Designing a minibinder against an AraC family transcriptional regulator

A protein surface that mixes charged side chains with exposed nonpolar ones poses a double problem: a binder must cover the greasy parts without stranding the nearby charges away from water. Such was the site on this target, an AraC family transcriptional regulator from Pseudomonadota. Every structure and binding outcome described here was computed, not measured.

The target sequence was: MRNRRAARHSGAASSDLKGIMGLPAAASGSTSCHVLAAAASGVTAFIRGAGADPDLVLGEAGFDPRDLEDPRATVPLARYVAMMERAAARSGDSHFGLRFGQQFQPEALGLIGELALAAPDVGTGLAAFARHFIQHQQNTETRLAREGRSLRLEYRIVDPRIWSRRQDAELTMGMFANLLRRALGGALEIEEVWFEHPAPEQAQAHAAAFGAPVFFAAPANAISFRAAGLERPMPARDPARFAALAEELRRIGGGGGPRDLLGAVTSEIRRKLPEGPAGIDRVAASLGLPRWTLQRRLAEHGLTYSDCIDQVRARLALMYLAEPHLSIATIAELLGYSEVSAFSRACRRLHGASPEAVRRKLGARAAPDSTTGRESPAHTA

The starting design, a 65-residue minibinder, was: MRKNLTKSERFKEKFYDFYMKFSRFLLKLLKKAPNNGFAAKLYYKLLPIHRKLRKIFKKLFYVEI

Predicted structure:
């Protein structure tokens, strides 16, 4: 099973501080990848309706409200994702993204939503949506696949600097479900939904939102549904408009250039840890590289593969330990340790204390007064 | 269904379909009675098996469109 011991690693104290204290600085990520502002359609009103101050939420995420006014303007993906995390925190609703996504209609996505709706038939529309989504949102994998009698629409941010992204995943899967409902109507049979993040507290809301079983700690976010009705015309089919929208999306560009090696390695380790050993051979294969090539290129950056997996595990451990409902045993499993004792030893090496002690320290920093958004119906605005 | 499946692959696909229907049934029981100790215990005991079956099924049948 998952039994790769983490190599000895320096920098445990700095990893703790970065994981807790800082969001990525706007300068580090704000100019390198984007999403179209259409993804934030109606967000100001929704934040207000959720009982939070949209000016505070946007400001904390680094937005001028004017940045979101033009649905075709680009905004930094990291800021967009952080805004949704801040909205959940400030509203005291950990399901903020889920609720925002439930009400988000495909037309509000602008070009990419309109493209899918105008397609000649359902199958063409969904395939075009997945293929062109990168032009709507960079550093993101979106795929449509067949699995036996089912189709699977997958979504994952692959930017290694965007760690806290639960709210984005939940809103996006809601948005994809609404597209599927529009395309298929009563023929839609959602079979299961998967999320990359660990199970949140009170995950019953997710199953209700999708009308299907929901699973967590997956390699990617996904909706699986019965492969039926794909030949049906889209209700708003318009082949000339479909072709024009596809061309306009291609002109926007944003297919993204190659990502740097360290980012790609980080992203693939994170994908693989919940499913078992994230050995170098598996990661190299995913990147299309021989093992020795990956080792050599990491060495050019002063790193071993063990350093990379330690860094990912260290960062994720802090995120998961900050979630009080996740047992230490569950966290060990999420991080790919074969047993809790291995996680405890690694945590002492990487963070200077046992998992329980680290959790206690994180809880003390998070709970200085009455800010307990999960318990109180009162808003924090 | 894809036309080029071997006999073994067709069997694995049918087994996976059955397993997915069973898993969905257990989840419906959990939704109706979330504190149901037997159904919850059974479902969570099956999760590691479910993940392994997903890996096998994906390897055999996943085709990007």
């Amino acid at each position: 099973m998952r039994n790769r011991r983490a190599a000895r690693h320096s920098g445990a104290a700095s990893s703790d501080l970065k994981g807790i204290m800082g969001l990525p600085a706007a300068a580090s990520g704000s100019t390198s990848c984007h999403v179209l502002a259409a993804a934030a359609s109606g967000v100001t009103a929704f934040i207000r309706g959720a009982g939070a101050d949209p000016d505070l939420v946007l400001g904390e995420a680094g937005f001028d409200p004017r940045d979101l006014e033009d649905p075709r303007a680009t905004v930094p993906l990291a800021r967009y994702v952080a805004m949704m995390e801040r909205a959940a925190a400030r509203s005291g609703d950990s399901h903020f993204g889920l609720r925002f996504g439930q009400q988000f209609q495909p037309e509000a996505l602008g070009l990419i939503g309109e493209l899918a709706l105008a397609a000649p038939d359902v199958g063409t529309g969904l395939a075009a949506f997945a293929r062109h989504f990168i032009q709507h949102q960079q550093n993101t994998e979106t795929r449509l696949a067949r699995e036996g009698r089912s189709l699977r629409l997958e979504y994952r941010i692959v930017d290694p600097r965007i760690w806290s992204r639960r709210q984005d995943a939940e809103l996006t899967m809601g948005m994809f479900a609404n597209l599927l409902r529009r395309a298929l109507g009563g023929a839609l049979e959602i079979e299961e939904v998967w999320f990359e993040h660990p199970a949140p507290e009170q995950a019953q809301a997710h199953a209700a939102a999708f009308g299907a079983p929901v699973f967590f700690a997956a390699p990617a976010n996904a909706i699986s549904f019965r492969a039926a009705g794909l030949e049906r015309p889209m209700p708003a089919r318009d082949p000339a408009r479909f072709a024009a929208l596809a061309e306009e999306l291609r002109r926007i560009g944003g297919g993204g250039g190659p990502r740097d090696l360290l980012g790609a390695v980080t992203s693939e380790i994170r994908r693989k840890l919940p499913e078992g050993p994230a050995g170098i051979d598996r990661v190299a294969a995913s990147l299309g590289l021989p093992r020795w090539t990956l080792q050599r290129r990491l060495a050019e950056h002063g790193l071993t593969y063990s350093d990379c997996i330690d860094q990912v595990r260290a960062r994720l451990a802090l995120m998961y330990l900050a979630e009080p409902h996740l047992s230490i045993a569950t966290i060990a499993e999420l991080l790919g340790y074969s047993e809790v004792s291995a996680f405890s030893r690694a945590c002492r090496r990487l963070h200077g204390a046992s998992p329980e002690a680290v959790r206690r320290k994180l809880g003390a920093r998070a709970a200085p007064d009455s800010t307990t958004g999960r318990e109180s119906p009162a808003h924090t605005a | 269904m894809r036309k080029n499946l071997t006999k073994s692959e067709r069997f694995k696909e049918k087994f996976y379909d059955f397993y997915m229907k069973f898993s969905r049934f257990l989840l419906k029981l959990l939704k109706k009675a979330p504190n149901n100790g037997f159904a919850a215990k059974l479902y969570y005991k099956l999760l590691p098996i479910h993940r392994k079956l997903r890996k096998i099924f994906k390897k055999l049948f996943y085709v990007e469109i």

The binder had two helices followed by a short strand, and initially could not be placed on the target with confidence. Below, residues numbered up to 65 are the binder's, and those above 100 are the target's.

Trial 1 put glycine in place of Tyr62, a strand residue with no established target partner. Carrying this mutation, the binder was predicted to bind less well than the start. Its placement remained uncertain, so contacts could not explain the loss.

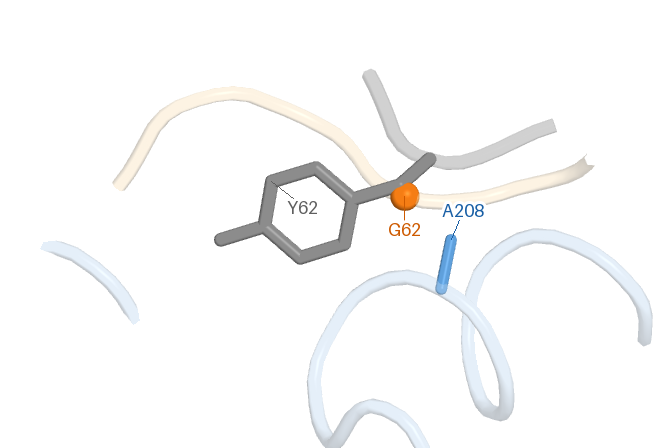
Glycine in place of Tyr62 near target Ala208, with the old binder laid onto the new pose; old side chains are gray, new ones orange and target residues blue. Each close-up shows one of several predicted models, with close polar atoms joined by dashes; only those that persist from model to model count as bonds in the text.

Trial 2 put methionine in place of Leu47 and valine in place of Arg54, both in the second helix and without known contacts. When these were applied to the starting design, predicted binding went down. No reliable pose emerged, and neither mutation could be singled out.

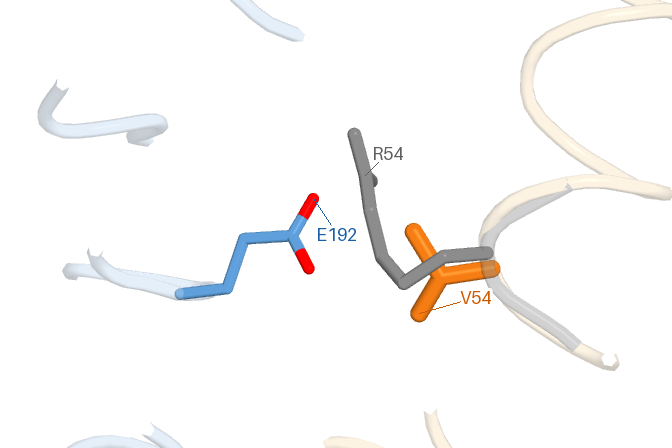
Valine in place of Arg54 near target Glu192, with the old binder laid onto the new pose.

Trial 3 placed tyrosine in place of Arg24 in the first helix and leucine in place of Val63 in the strand, again with no contacts to go on. By the model's account, the pair probably impaired recognition of the target. The complex was still too uncertain to interpret, and the start remained the best design so far.

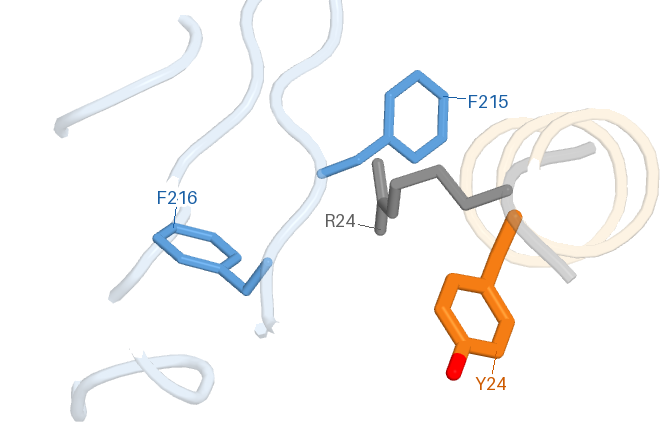
Tyrosine in place of Arg24 near target Phe215 and Phe216, with the old binder laid onto the new pose.

Trial 4 put tyrosine in place of Arg51 in the second helix and glutamate in place of Tyr62, neither of which had a defined partner. With both, the binder improved in predicted binding and became the best design so far. A credible pose appeared, in which Tyr51 lay against target Trp194, Ala217, Ala218, Pro219, Pro274 and Leu334 and hydrogen-bonded to the backbone of Phe216, Ala217 and Ala218. Glu62 touched target Ala145 and the like-charged Glu147. A ring tipped with a hydroxyl plausibly suited a nonpolar patch edged by exposed backbone, although this trial did not separate the mutations.

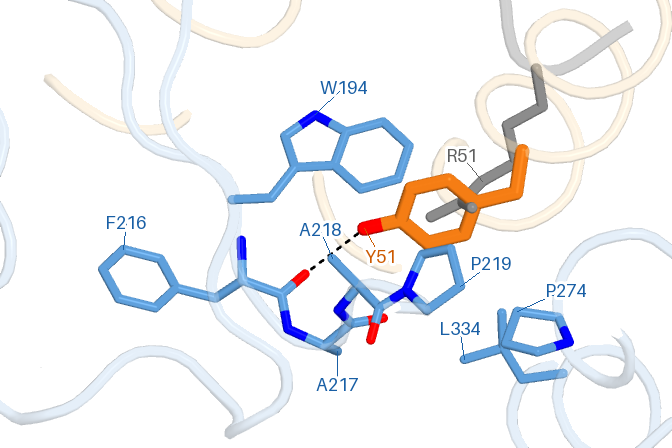
Tyrosine in place of Arg51, with target Trp194, Phe216, Ala217, Ala218, Pro219, Pro274 and Leu334.

Trial 5 tested lysine in place of Tyr51, the ring lying against target Trp194. With this applied, computed binding went down, and tyrosine stayed. The pose became uncertain again, suggesting that a flexible cation, whether lysine or the original arginine, could not stand in for the ring.

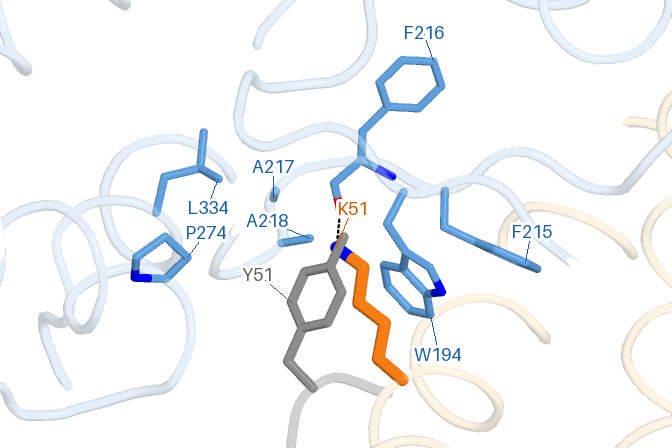
Lysine in place of Tyr51, with target Trp194, Phe215, Phe216 and their neighbours.

Trial 6 combined histidine in place of Leu30, which touched target Phe216 from the first helix, with proline in place of Arg54, which formed a salt bridge with target Glu147 and rested against Arg152 and Trp194. The model indicated that recognition was probably impaired severely, and the pair was dropped. No dependable pose remained. Proline may have both disrupted the helix and cost the salt bridge, but the histidine could also have contributed.

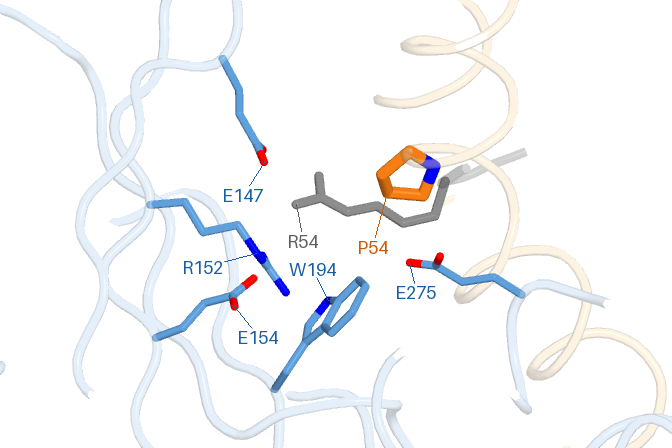
Proline in place of Arg54 near target Glu147, Arg152 and Trp194, with the variant laid onto the earlier pose.

Trial 7 put leucine in place of Ser23, a first-helix residue that grazed target Phe215, and glutamine in place of Arg54, the partner of target Glu147. Carrying these, the binder was predicted to bind far more weakly than the best design so far. It could no longer be placed reliably. Glutamine is comfortable in helices, so the missing charge was a likelier cause than a broken helix, though added bulk at position 23 was another candidate.

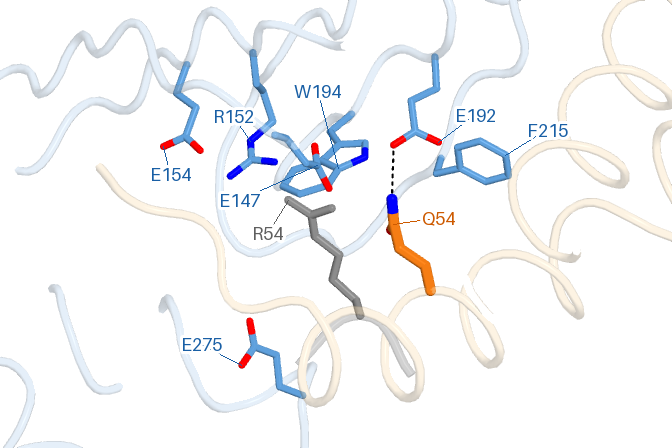
Glutamine in place of Arg54, with target Glu147, Arg152, Glu192 and Trp194.

Trial 8 put phenylalanine in place of both Leu27 and Leu30, which touched target Pro213 and Phe216, respectively. With these applied, predicted binding rose sharply, and both were carried forward. Phe27 met target Ala207, Pro213 and Phe215, while Phe30 covered Ala199, Ala203 and Gln204 and hydrogen-bonded through its backbone to Gln204. Along the same helix, Glu13 and Asp17 gained salt bridges to target Arg149, and Tyr16 a hydrogen bond to Glu191. Binder Tyr43, Tyr44 and Phe61 lost hydrogen bonds to the target backbone. The broad rings probably covered the small alanines better than leucine could, helping to seat the whole helix.

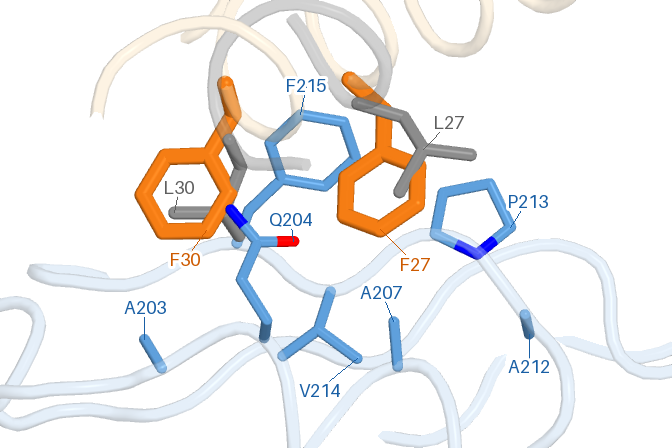
Phenylalanine in place of Leu27 and Leu30, with target Ala203, Gln204, Ala207, Pro213 and Phe215.

Trial 9 tested tyrosine in place of Glu62, which by then formed a salt bridge with target Arg143, touched Ala145 and sat near the acidic Glu147 and Glu154. In the model this probably impaired recognition, so glutamate stayed. Tyrosine kept the contacts with Ala145 and Glu147 and hydrogen-bonded to Glu154, but the salt bridge vanished and the binder shifted, taking Phe30 off target Ala203. Relief from like-charge repulsion apparently did not repay those losses.

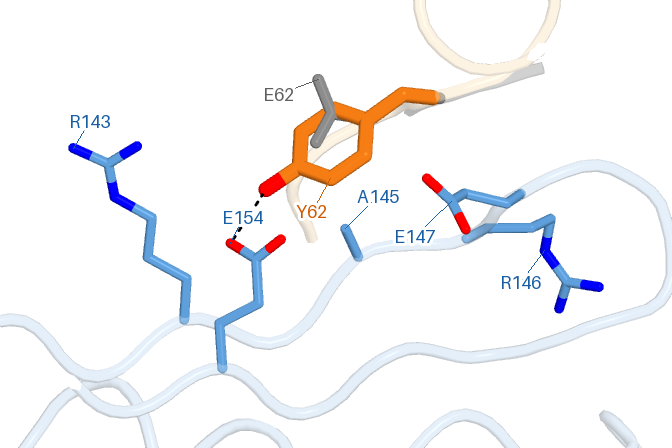
Tyrosine in place of Glu62, with target Arg143, Ala145, Glu147 and Glu154.

Trial 10 put asparagine in place of Arg54 and valine in place of the strand's Glu64, which formed salt bridges with target Glu147 and Arg143, respectively. Carrying both, the binder fell far below the best design so far in predicted binding. Asn54 retained only target Trp194, and Val64 merely brushed Leu144. The binder moved, and Tyr16 traded target Arg149, Ser150 and Glu191 for Glu147. The lost charge pairs had probably helped hold it in register.

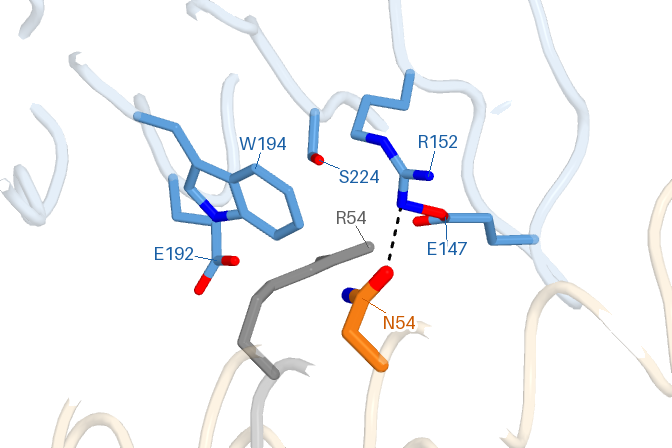
Asparagine in place of Arg54, with target Glu147, Arg152, Glu192 and Trp194.

Trial 11 combined leucine in place of Phe61, which lay against target Glu147 and Gly148 at the end of the second helix, with methionine in place of Val63, whose backbone hydrogen-bonded to that of target Arg146. With these applied, computed binding dropped steeply, and neither was kept. The pose was no longer trustworthy. A flat ring may fit over the glycine better than branched leucine, and valine may better support an extended strand.

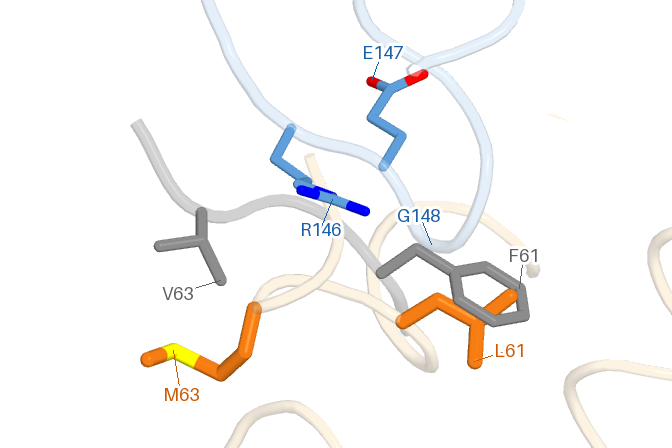
Leucine in place of Phe61 and methionine in place of Val63 near target Arg146, Glu147 and Gly148, with the variant laid onto the earlier pose.

Trial 12 tested isoleucine in place of Glu64, a salt-bridge partner of target Arg143. According to the model, recognition was probably impaired, and glutamate was retained. Isoleucine only skimmed target Arg143, Leu144 and Ala145. In the shifted pose Asp17 gained a salt bridge with target Arg226, but Tyr16 again lost its partners. As with valine, a nonpolar side chain seemed to offer little beside the arginine.

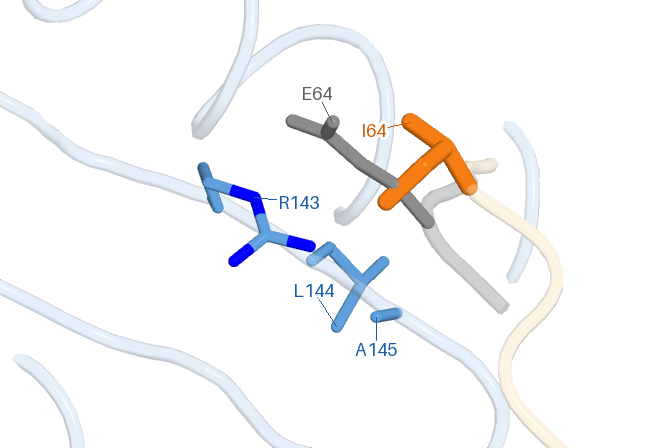
Isoleucine in place of Glu64, with target Arg143, Leu144 and Ala145.

Trial 13 put isoleucine in place of Phe27, which contacted target Ala207, Pro213 and Phe215, and valine in place of His50, which met Trp194 and Phe215 from the second helix. With these, the binder was expected to bind less well than the best design so far. Ile27 no longer reached Ala207, Val50 made no consistent contact, and Tyr16 lost its hydrogen bond to target Glu191. Either smaller side chain may have left the surface less well covered.

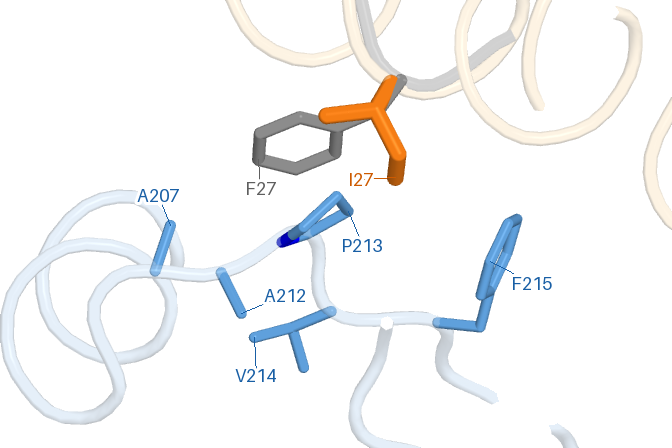
Isoleucine in place of Phe27, with target Ala207, Pro213 and Phe215.

Trial 15's predecessor in the same stretch of helix, trial 14, put leucine in place of Asp17, which paired with target Arg149, and leucine in place of Phe61, which covered Glu147 and Gly148. When these were applied, predicted binding fell a long way, and both were discarded. No credible pose survived. Leu61 was shared with trial 11, which cast suspicion on it, but it was never tested alone and the lost salt bridge could have mattered as much.

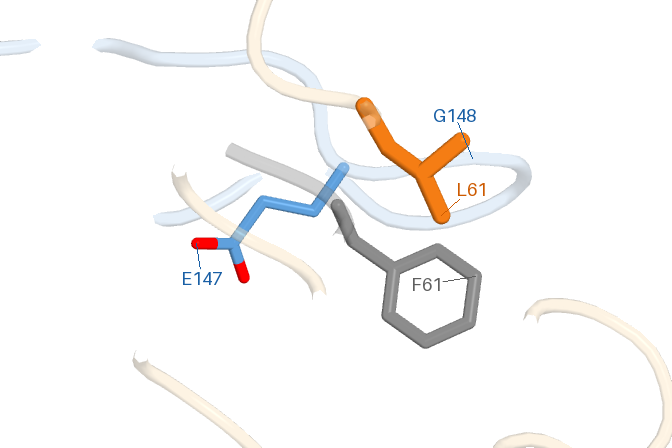
Leucine in place of Phe61, with target Glu147 and Gly148.

Trial 15 tested aspartate in place of Glu13, which formed a salt bridge with target Arg149. The model indicated that this probably enhanced recognition greatly, and it was carried forward. Asp13 kept the salt bridge while the binder shifted: Ser23 settled against target Glu192, Phe27 left Ala207 and reached Gly211, Phe30 took up Ala207, and Tyr51 released Ala217. The shorter acid may have drawn the first helix into a better fit, though the contacts did not fully explain so large a gain.

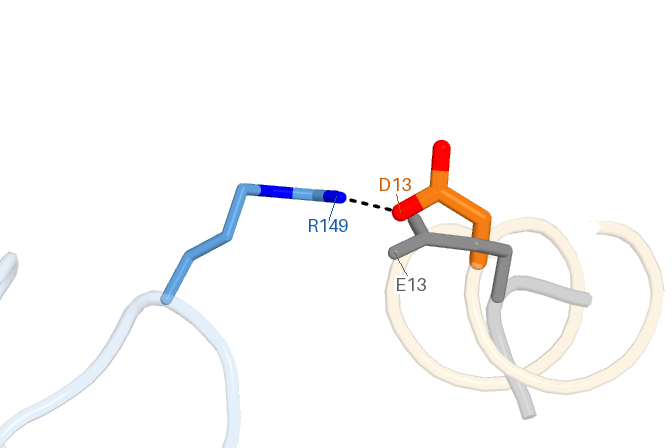
Aspartate in place of Glu13, with target Arg149.

Trial 16 put methionine in place of Phe27, then against target Gly211, Ala212 and Pro213, and tyrosine in place of Glu64, by then only loosely touching Arg143, Leu144 and Ala145. Carrying these, the binder was weaker in predicted binding than the best design so far. Met27 contacted target Pro213 and Phe215, Tyr64 stayed peripheral, and Phe30 exchanged Gln204 and Ala207 for Ala199 and Phe216. This was consistent with a preference for a ring at position 27, without isolating it.

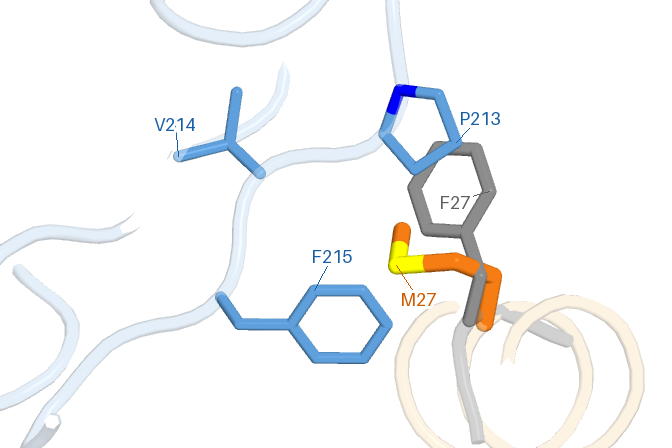
Methionine in place of Phe27 near target Pro213, Val214 and Phe215, with the old binder laid onto the new pose.

The best design overall came from trial 15 and carried Asp13, Phe27, Phe30, Tyr51 and Glu62. It had a confidently modelled interface and was predicted to bind far better than the start.

Its sequence was: MRKNLTKSERFKDKFYDFYMKFSRFLFKLFKKAPNNGFAAKLYYKLLPIHYKLRKIFKKLFEVEI

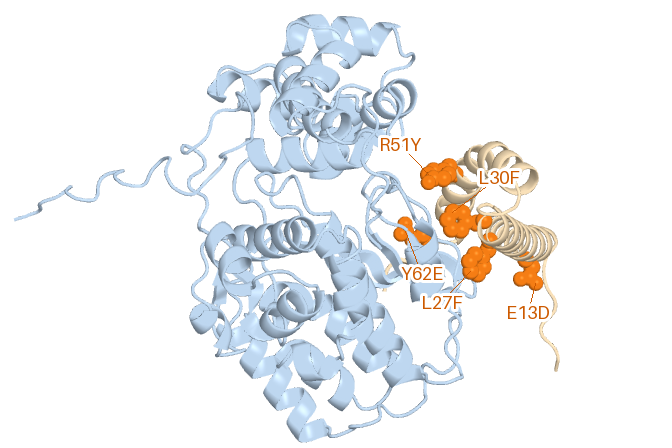
The final complex, with the target pale blue, the binder pale orange and side chains that differ from the start as orange spheres.

The predictions favored aromatic side chains over the target's nonpolar surface: phenylalanines at binder positions 27 and 30 against Pro213 and the helix bearing Ala203 and Ala207, and tyrosine at 51, beside His50, against Trp194 and Phe215. Around these they favored complementary charges, with aspartates at 13 and 17 facing target Arg149 and arginine at 54 facing Glu147. Binder Tyr16, Tyr19 and Ser23 supplied hydrogen bonds to target Glu191 or Glu192, Phe61 covered Gly148, and the backbones of Val63 and Ile65 paired with the target strand at Arg146 and Leu144. Glutamate was preferred at 62 and 64, although its salt bridges to target Arg143 did not persist in the final pose.

The predictions argued directly against lysine at 51, tyrosine at 62 and isoleucine at 64. On the evidence of paired mutations only, they also discouraged replacing Arg54 or Asp17, or giving up the rings at 27, 50 and 61.